# Side-chain chemistry of a minibinder for the peroxide operon regulator

The site on the bacterial peroxide operon regulator posed a problem of mixed chemistry. Arginines, acidic residues and an exposed tyrosine shared a surface of helix, strand and loop, so a binder had to cover nonpolar atoms while accommodating charges of both signs.

Target sequence: MAISKYSRQRELIYKTVIENKVHPTAEFVYNYLKKDNPQLSLGTVYRNLQQLSDNGEINRLSIPNQPDRFDGVIEEHYHAVCEKCVTIYDIHINEMFDIDSLVAEKTGLDITGHEIIFKTICPMCKN

Starting minibinder, 78 residues: GPNVAEDPDEAYYVFLKRDGKYFLYAFDKKNDKPLSEEEITLKQAKSVSLMLLKRGFEVYMELSLEKELGIDVSKYQQ

The two are predicted to dock like this:
Amino acid sequence: MAISKYSRQRELIYKTVIENKVHPTAEFVYNYLKKDNPQLSLGTVYRNLQQLSDNGEINRLSIPNQPDRFDGVIEEHYHAVCEKCVTIYDIHINEMFDIDSLVAEKTGLDITGHEIIFKTICPMCKN
Amino acid sequence: GPNVAEDPDEAYYVFLKRDGKYFLYAFDKKNDKPLSEEEITLKQAKSVSLMLLKRGFEVYMELSLEKELGIDVSKYQQ
Repeated sequence: MAISKYSRQRELIYKTVIENKVHPTAEFVYNYLKKDNPQLSLGTVYRNLQQLSDNGEINRLSIPNQPDRFDGVIEEHYHAVCEKCVTIYDIHINEMFDIDSLVAEKTGLDITGHEIIFKTICPMCKN
Repeated sequence: GPNVAEDPDEAYYVFLKRDGKYFLYAFDKKNDKPLSEEEITLKQAKSVSLMLLKRGFEVYMELSLEKELGIDVSKYQQ
């Protein structure tokens, strides 16, 4: 039996993501933790973030030409990214919006998923 | 080219893109200590990552870089 060992480092990384609601990068997590955990490597942080994401405990966000961001909010929602400052905003769309089903109905295709990131110019960057 | 371990149990690798440049980091798989850091070309990022994945190495790569290279890392990790 293969036993996935829960580690103190994984718990610290997980808590950093869910408690710092800023959609952190792996480098943010590393810099946040290394002060009190000098033995922590960037590799450990990447490894655990991907494993937590693969296990469904956090979400990994792909942003074009930017480092991945991580999100502790597991409930399905969308994101908007400011084109100027790259701040990420959570967008919660009601359960009545099911784009996969709409596309399947209109095309006859078996839709297995989608990726949507909205683009914005946030209020702080708007002139 | 980049110097890579012979045995997948010795090291794991992280590929990054920052400021238009590509980097390869190697870490000791047993203790997570850094082994190397190298700036690489786009061509090396694609060829080395595929070689590592096909040989069974643990590879971490940001999704935007996966898309740029046309690689699906998850297809190699079981």

All structures were computed, and the effect of each sequence change was inferred from a model's assessment of the interface, not measured. Every replacement was made in the binder, starting from the best sequence so far, called the working design.

## Trial 1: L16Y + L63W + E66F

Binder L16 lay against target Y46, and E66 grazed target R60. L63 touched target R60 and S62, with its backbone hydrogen-bonded to target D68. The three aromatic replacements were strongly disfavored by the calculation, which could not place the binder reliably. Crowding was a plausible cause, but no single ring could be blamed.

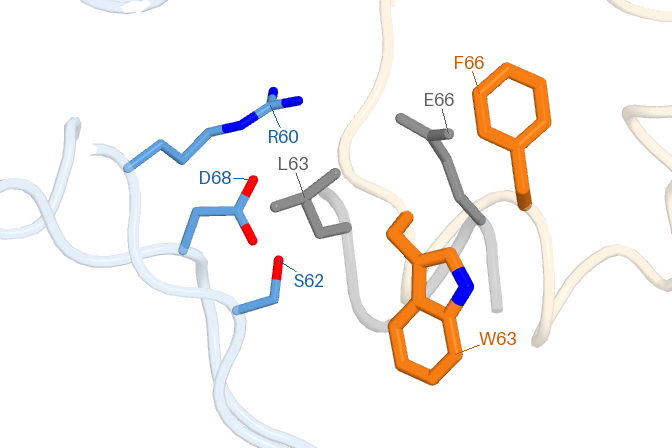
L63W and E66F near target R60, S62 and D68, with old side chains in gray, new ones in orange and target residues in blue. Dashes in these pictures mark polar contacts in a single prediction; the description keeps to bonds found in a majority of the models.

## Trial 2: L63E

Here only L63, the leucine against target R60 and S62, was replaced. Predicted affinity fell. The glutamate still touched S62 but lost R60 and the backbone bond to target D68, while binder E62 sat close to D68's like charge. The nearby arginine apparently offered a surface for nonpolar contact more than a partner for an acid.

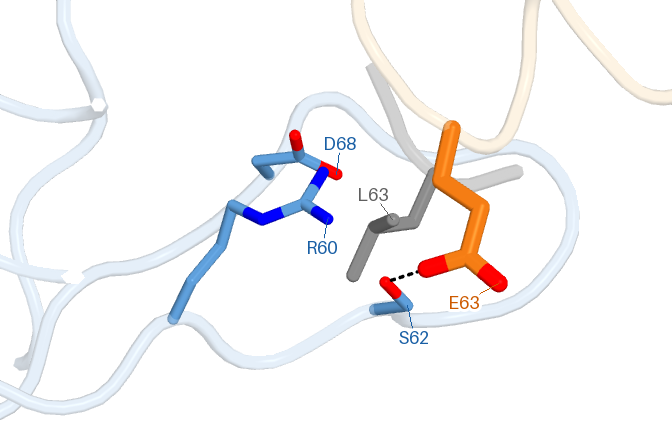
L63E with target R60, S62 and D68.

## Trial 3: L16W + F27S + L63E

Besides the two leucines, this trial replaced F27, whose ring rested on target S41 and G43. The variant was predicted to bind more weakly. W16 reached target L42 as well as Y46, but S27 made no lasting contact and E63 again missed target R60. Binder Y12 and D32 also lost contacts along target S41 to T44. Since L63E was disfavored alone, the other replacements could not be judged.

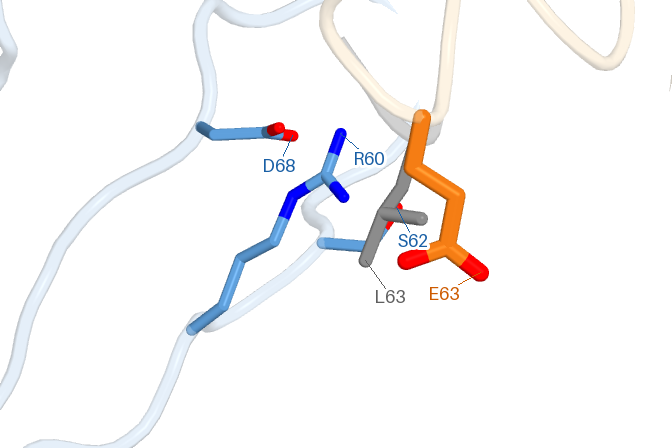
L63E beside target R60, S62 and D68.

## Trial 4: L16E + K29E + S64E

L16 had covered target Y46, K29 sat near the like charge of target R47, and S64 hydrogen-bonded to the backbone of target Q66. Together the glutamates were predicted to weaken binding. E16 hydrogen-bonded to Y46, E29 formed a salt bridge with R47, and E64 touched target P64. However, the salt bridges from binder R18 to target E27 and from binder K67 to target E115 disappeared, which may have outweighed those gains.

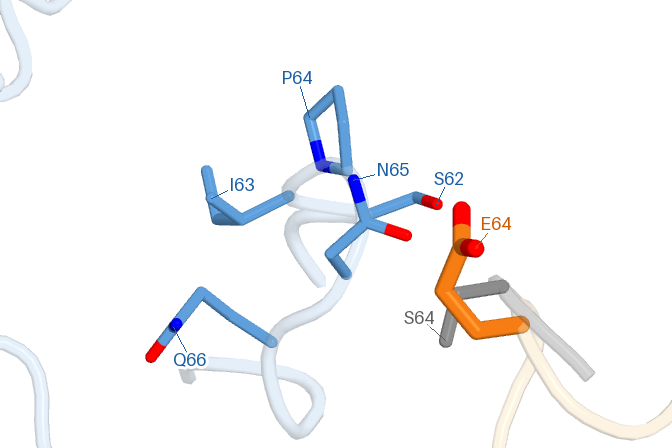
S64E with the target segment from S62 to Q66.

## Trial 5: R18Q

R18 formed a salt bridge with target E27 and leaned against target P67. With glutamine there, the design was less likely to bind, by the model. Q18 only brushed E27, probably because it lacked arginine's charge and reach. A new hydrogen bond from binder Y60 to target Q51 did not compensate.

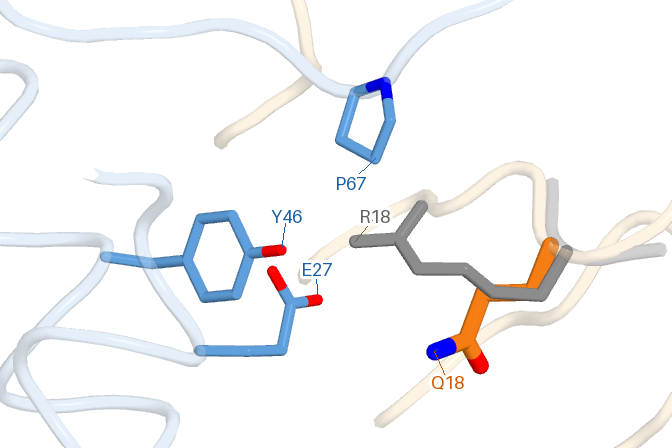
R18Q with target E27, Y46 and P67.

## Trial 6: D32Y

D32 hydrogen-bonded to target T44, formed a salt bridge with target R47, and bonded through its backbone to target S41. Predicted affinity dropped steeply with tyrosine, and no dependable binding geometry emerged. A bulky neutral ring was presumably a poor substitute for a small carboxylate in this polar cluster.

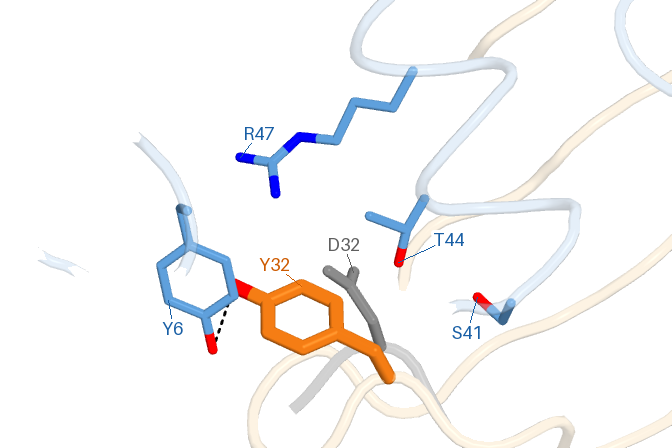
D32Y among target Y6, S41, T44 and R47.

## Trial 7: E62N

Binder E62 touched target Y46, P67 and D68, hydrogen-bonding to Y46 and to the backbone of D68. The calculation strongly disfavored asparagine and left the binder's placement uncertain. The shorter, neutral side chain may have been unable to span the same partners.

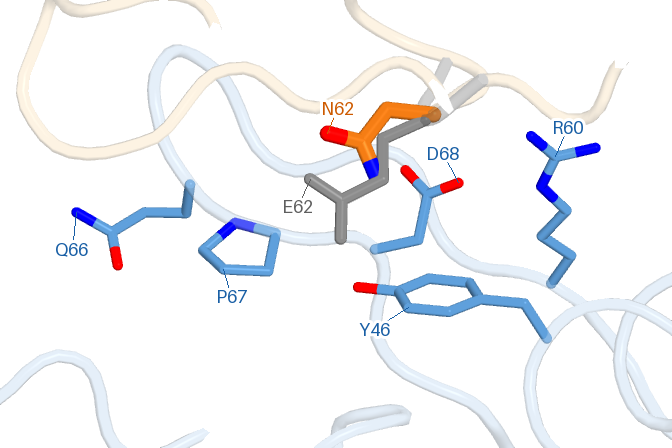
E62N with target Y46, R60, P67 and D68.

## Trial 8: R18E

This replacement reversed the charge of the arginine paired with target E27. It was predicted to weaken binding greatly, and the model settled on no clear complex. Removing the charge had hurt and reversing it hurt more, as expected if a glutamate here repelled E27.

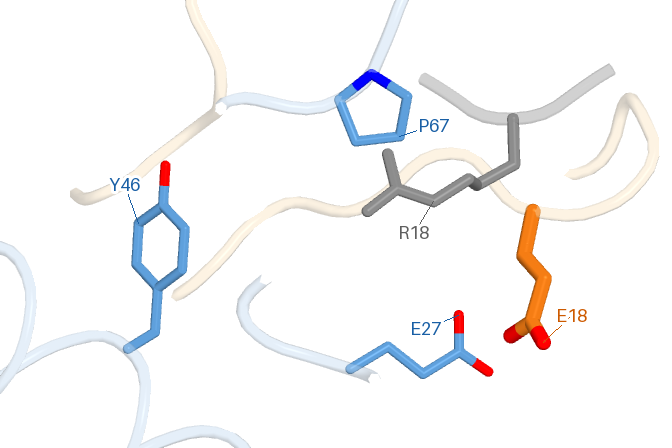
R18E with target E27, Y46 and P67.

## Trial 9: E62L

Leucine replaced the glutamate that lay against target Y46, P67 and D68. The variant was far less likely to bind, by the model, and had no reliable placement. Read with E62N, this suggested that neither a short amide nor a hydrocarbon could supply glutamate's combination of length and charge.

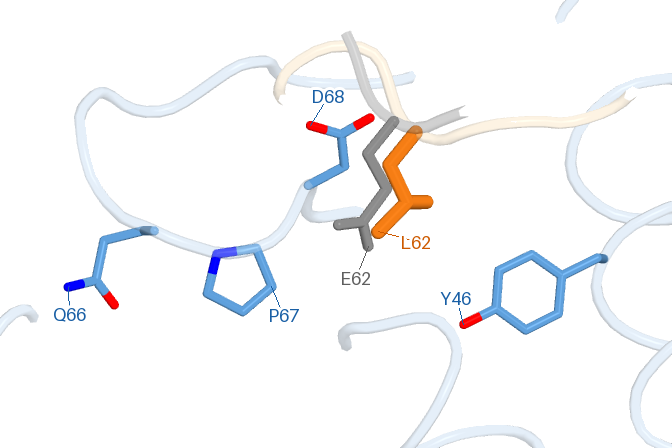
E62L with target Y46, Q66, P67 and D68.

## Trial 10: E66Q

Binder E66 made only glancing contact with target R60. Predicted affinity rose with its amide counterpart, and E66Q entered the working design. The glutamine touched R60 just as lightly, and binder E62 lost its hydrogen bond to the backbone of target D68. The contacts did not explain the gain.

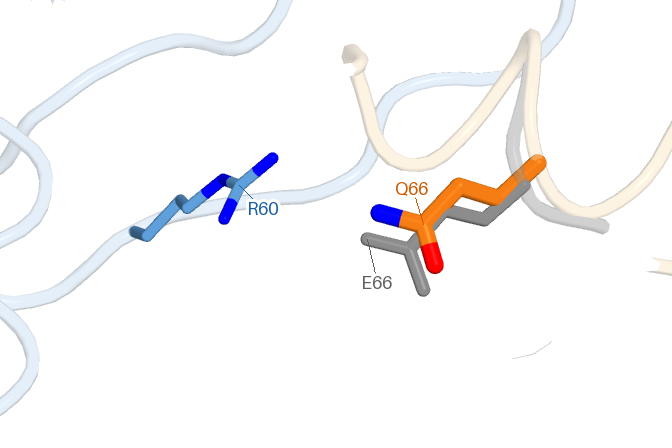
E66Q beside target R60.

## Trial 11: V14I

V14 sat against the ring of target Y46. Isoleucine, one carbon larger, was disfavored by the calculation. It still touched Y46, but binder F27 lost contact with target L42, and binder D32 gained a hydrogen bond to target S41 while losing its salt bridge to R47. The extra bulk may have nudged these neighbors out of position.

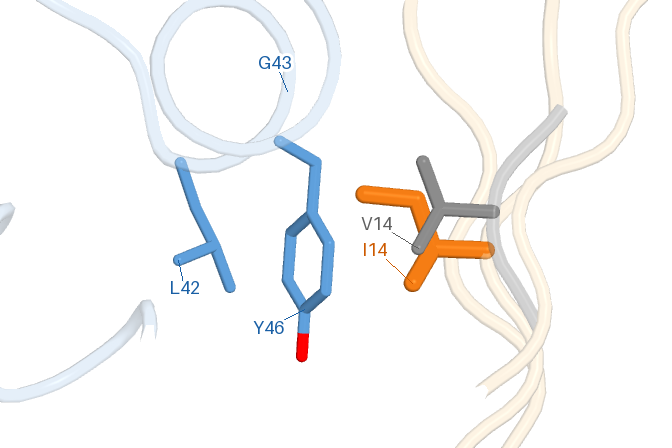
V14I with target L42, G43 and Y46.

## Trial 12: L16K + E58S + M61I

L16 touched target Y46, E58 formed a salt bridge with target R47, and the backbone of M61 hydrogen-bonded to target R60. The combination was predicted to bind much more weakly, with no trustworthy arrangement of the chains. A charge beside Y46 or the removal of the salt bridge could have contributed, but the effects were inseparable.

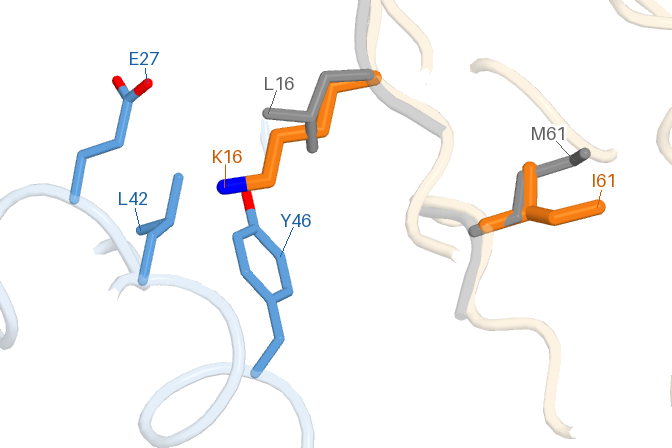
L16K and M61I, laid onto the earlier design's pose, with target E27, L42 and Y46.

## Trial 13: Y60E

The ring of binder Y60 lay across target R47 and Q50. Glutamate caused a large fall in predicted affinity. It kept only Q50, the binder shifted, and binder R18 lost its contacts with target Y46 and P67. As at position 63, an acid failed to pair with a nearby arginine, and the broad ring had probably helped seat the binder.

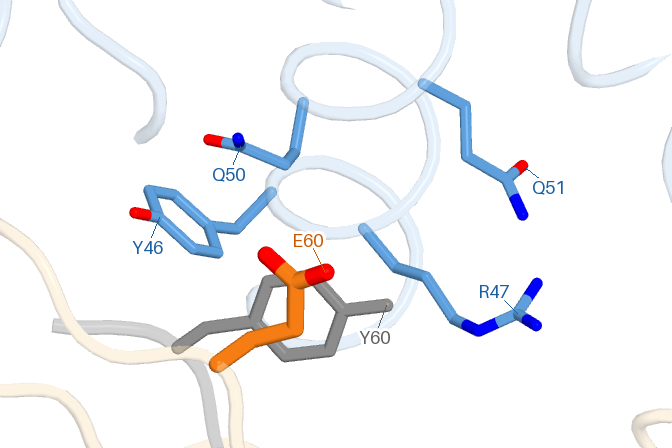
Y60E with target Y46, R47, Q50 and Q51.

## Trial 14: L63P

L63 now touched target R60, S62 and D68 and kept its backbone bond to D68. Proline was heavily disfavored, and the calculation found no convincing complex. Proline has no backbone NH to donate and constrains the chain, so it likely disrupted that bond or the local helix.

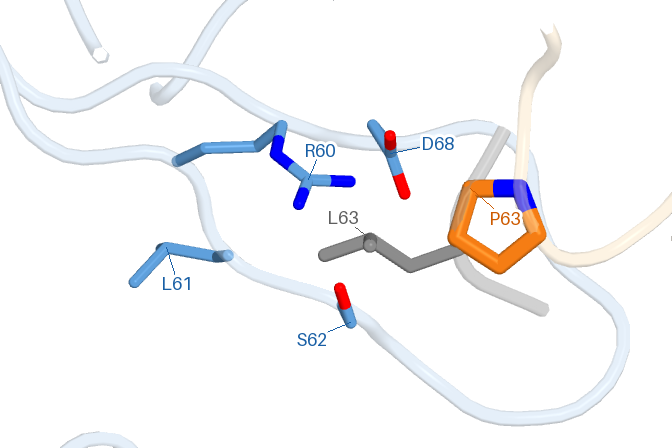
L63P with target R60, L61, S62 and D68.

## Trial 15: K29W

In the working design, the backbone of K29 hydrogen-bonded to target R47. Tryptophan was predicted to strengthen binding and was carried forward. Its ring lay against R47, plausibly replacing a second positive charge with a cation–π contact. Binder Y12 moved from target G43 toward Y46 and the R47 backbone, while binder D32 exchanged its R47 salt bridge for a hydrogen bond to target Q9.

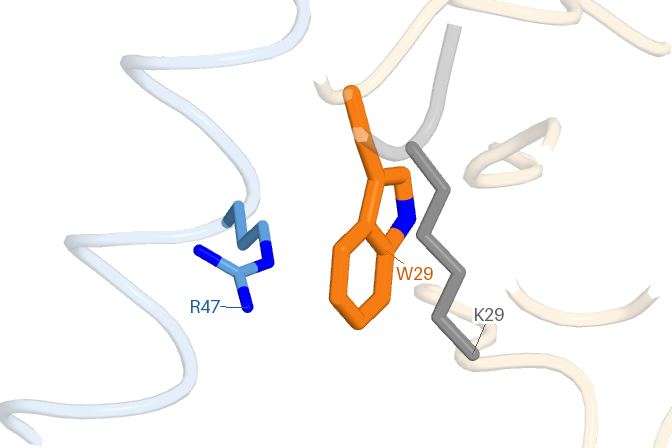
K29W beside target R47.

## Trial 16: A11V + E58W + S64N

A11 had no persistent target contact, E58 formed a salt bridge with target R47, and S64 only skimmed target S62, Q66 and D68. This variant was more likely to bind, by the model, and became the working design.

V11 remained out of contact, W58 covered target R47 and Q50, and N64 hydrogen-bonded to target S62 and the backbones of target I63 and Q66. Binder Y12 returned to target G43, and binder D32 regained its R47 salt bridge. Both the ring and the amide offered reasonable explanations, but neither was tested alone.

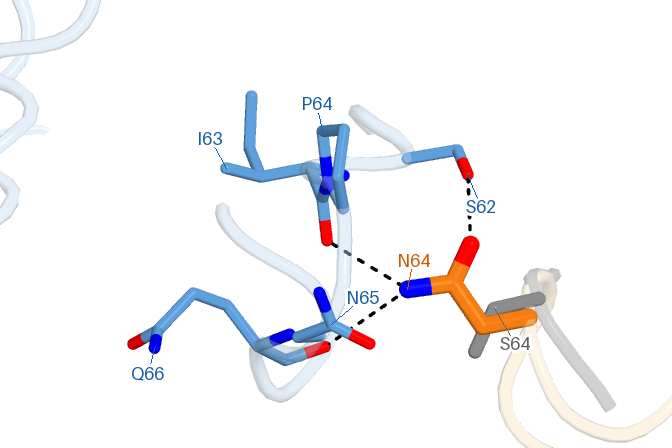
S64N with the target segment from S62 to Q66.

## Trial 17: Y12L + L16N + L63M

Y12 touched target G43 and R47, hydrogen-bonding to R47 and the backbone of target T44. L16 touched target Y46, and L63 touched target R60 and S62. Predicted affinity fell sharply. M63 preserved leucine's contacts, but L12 kept only nonpolar contact and N16 scarcely reached Y46. Binder D32 lost its R47 salt bridge too. The losses pointed toward positions 12 and 16 without isolating either.

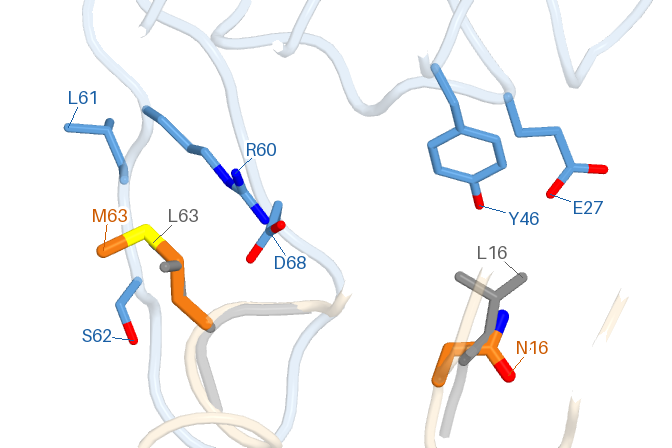
L63M and L16N with target Y46, R60, S62 and D68.

## Trial 18: W58E + Y60N + E62S

W58 covered target R47 and Q50. Y60 now touched target Y46, Q50 and R60 and hydrogen-bonded to target R60 and D68. E62 lay against target P67 and D68, despite D68's like charge. The smaller residues were predicted to weaken binding severely, leaving the binder's position unresolved. Stripping so much surface from one stretch was the likely cause.

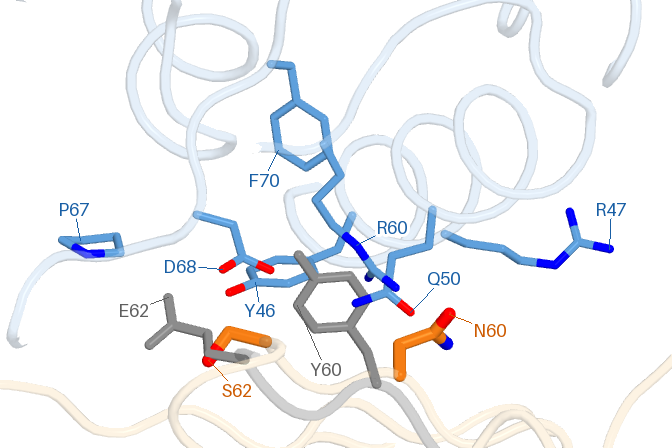
Y60N and E62S with target Y46, R47, Q50, R60, P67 and D68.

## Trial 19: V14R

Arginine replaced the valine against target Y46. The calculation strongly disfavored it and gave no credible placement. Together with V14I, this suggested a tight space, in which a long cation would also have been uncomfortably near target R47.

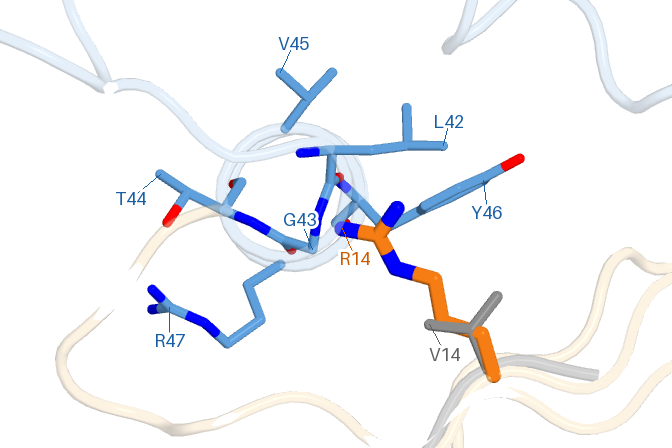
V14R, laid onto the earlier design's pose, with target L42 to R47.

## The final design

The best design came from trial 16 and carried A11V + K29W + E58W + S64N + E66Q. It was predicted to bind far more tightly than the start, with a confidently modelled interface.

Final sequence: GPNVAEDPDEVYYVFLKRDGKYFLYAFDWKNDKPLSEEEITLKQAKSVSLMLLKRGFWVYMELNLQKELGIDVSKYQQ

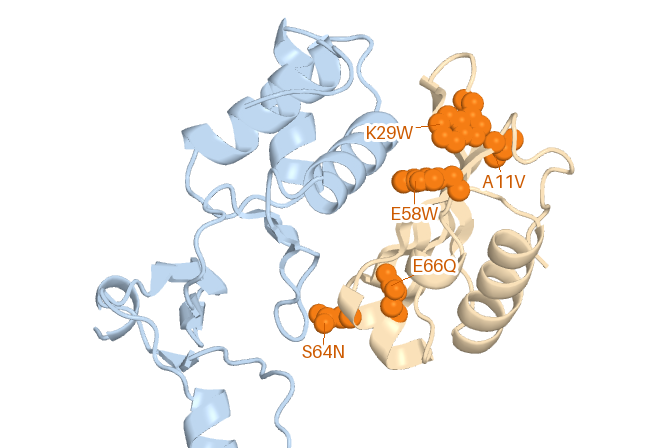
The final complex, with the target in pale blue, the binder in pale orange and side chains that differ from the start as orange spheres.

## What this target wants from a binder

Around target R47 and Q50, the predictions favored aromatic surface from binder Y12, W29, W58 and Y60, with the clearest evidence at 29 and 60. They favored a compact valine at binder position 14 against target Y46. Binder L16 and F27 completed that nonpolar face, though neither was varied alone.

The favored charges were specific: binder R18 opposite target E27, binder D32 among target S41, T44 and R47, and binder E62 against target P67 and D68. Along the target's R60 to D68 segment, the best model used binder L63 for nonpolar contact and a backbone bond, and binder N64 for hydrogen bonds. It also paired binder K67, never varied, with target E115. Glutamine was preferred to glutamate at binder position 66.

The predictions argued against extra bulk at binder position 14, removing the native charges at 18, 32 or 62, proline at 63, and acids at 60 or 63 simply because a target arginine lay nearby.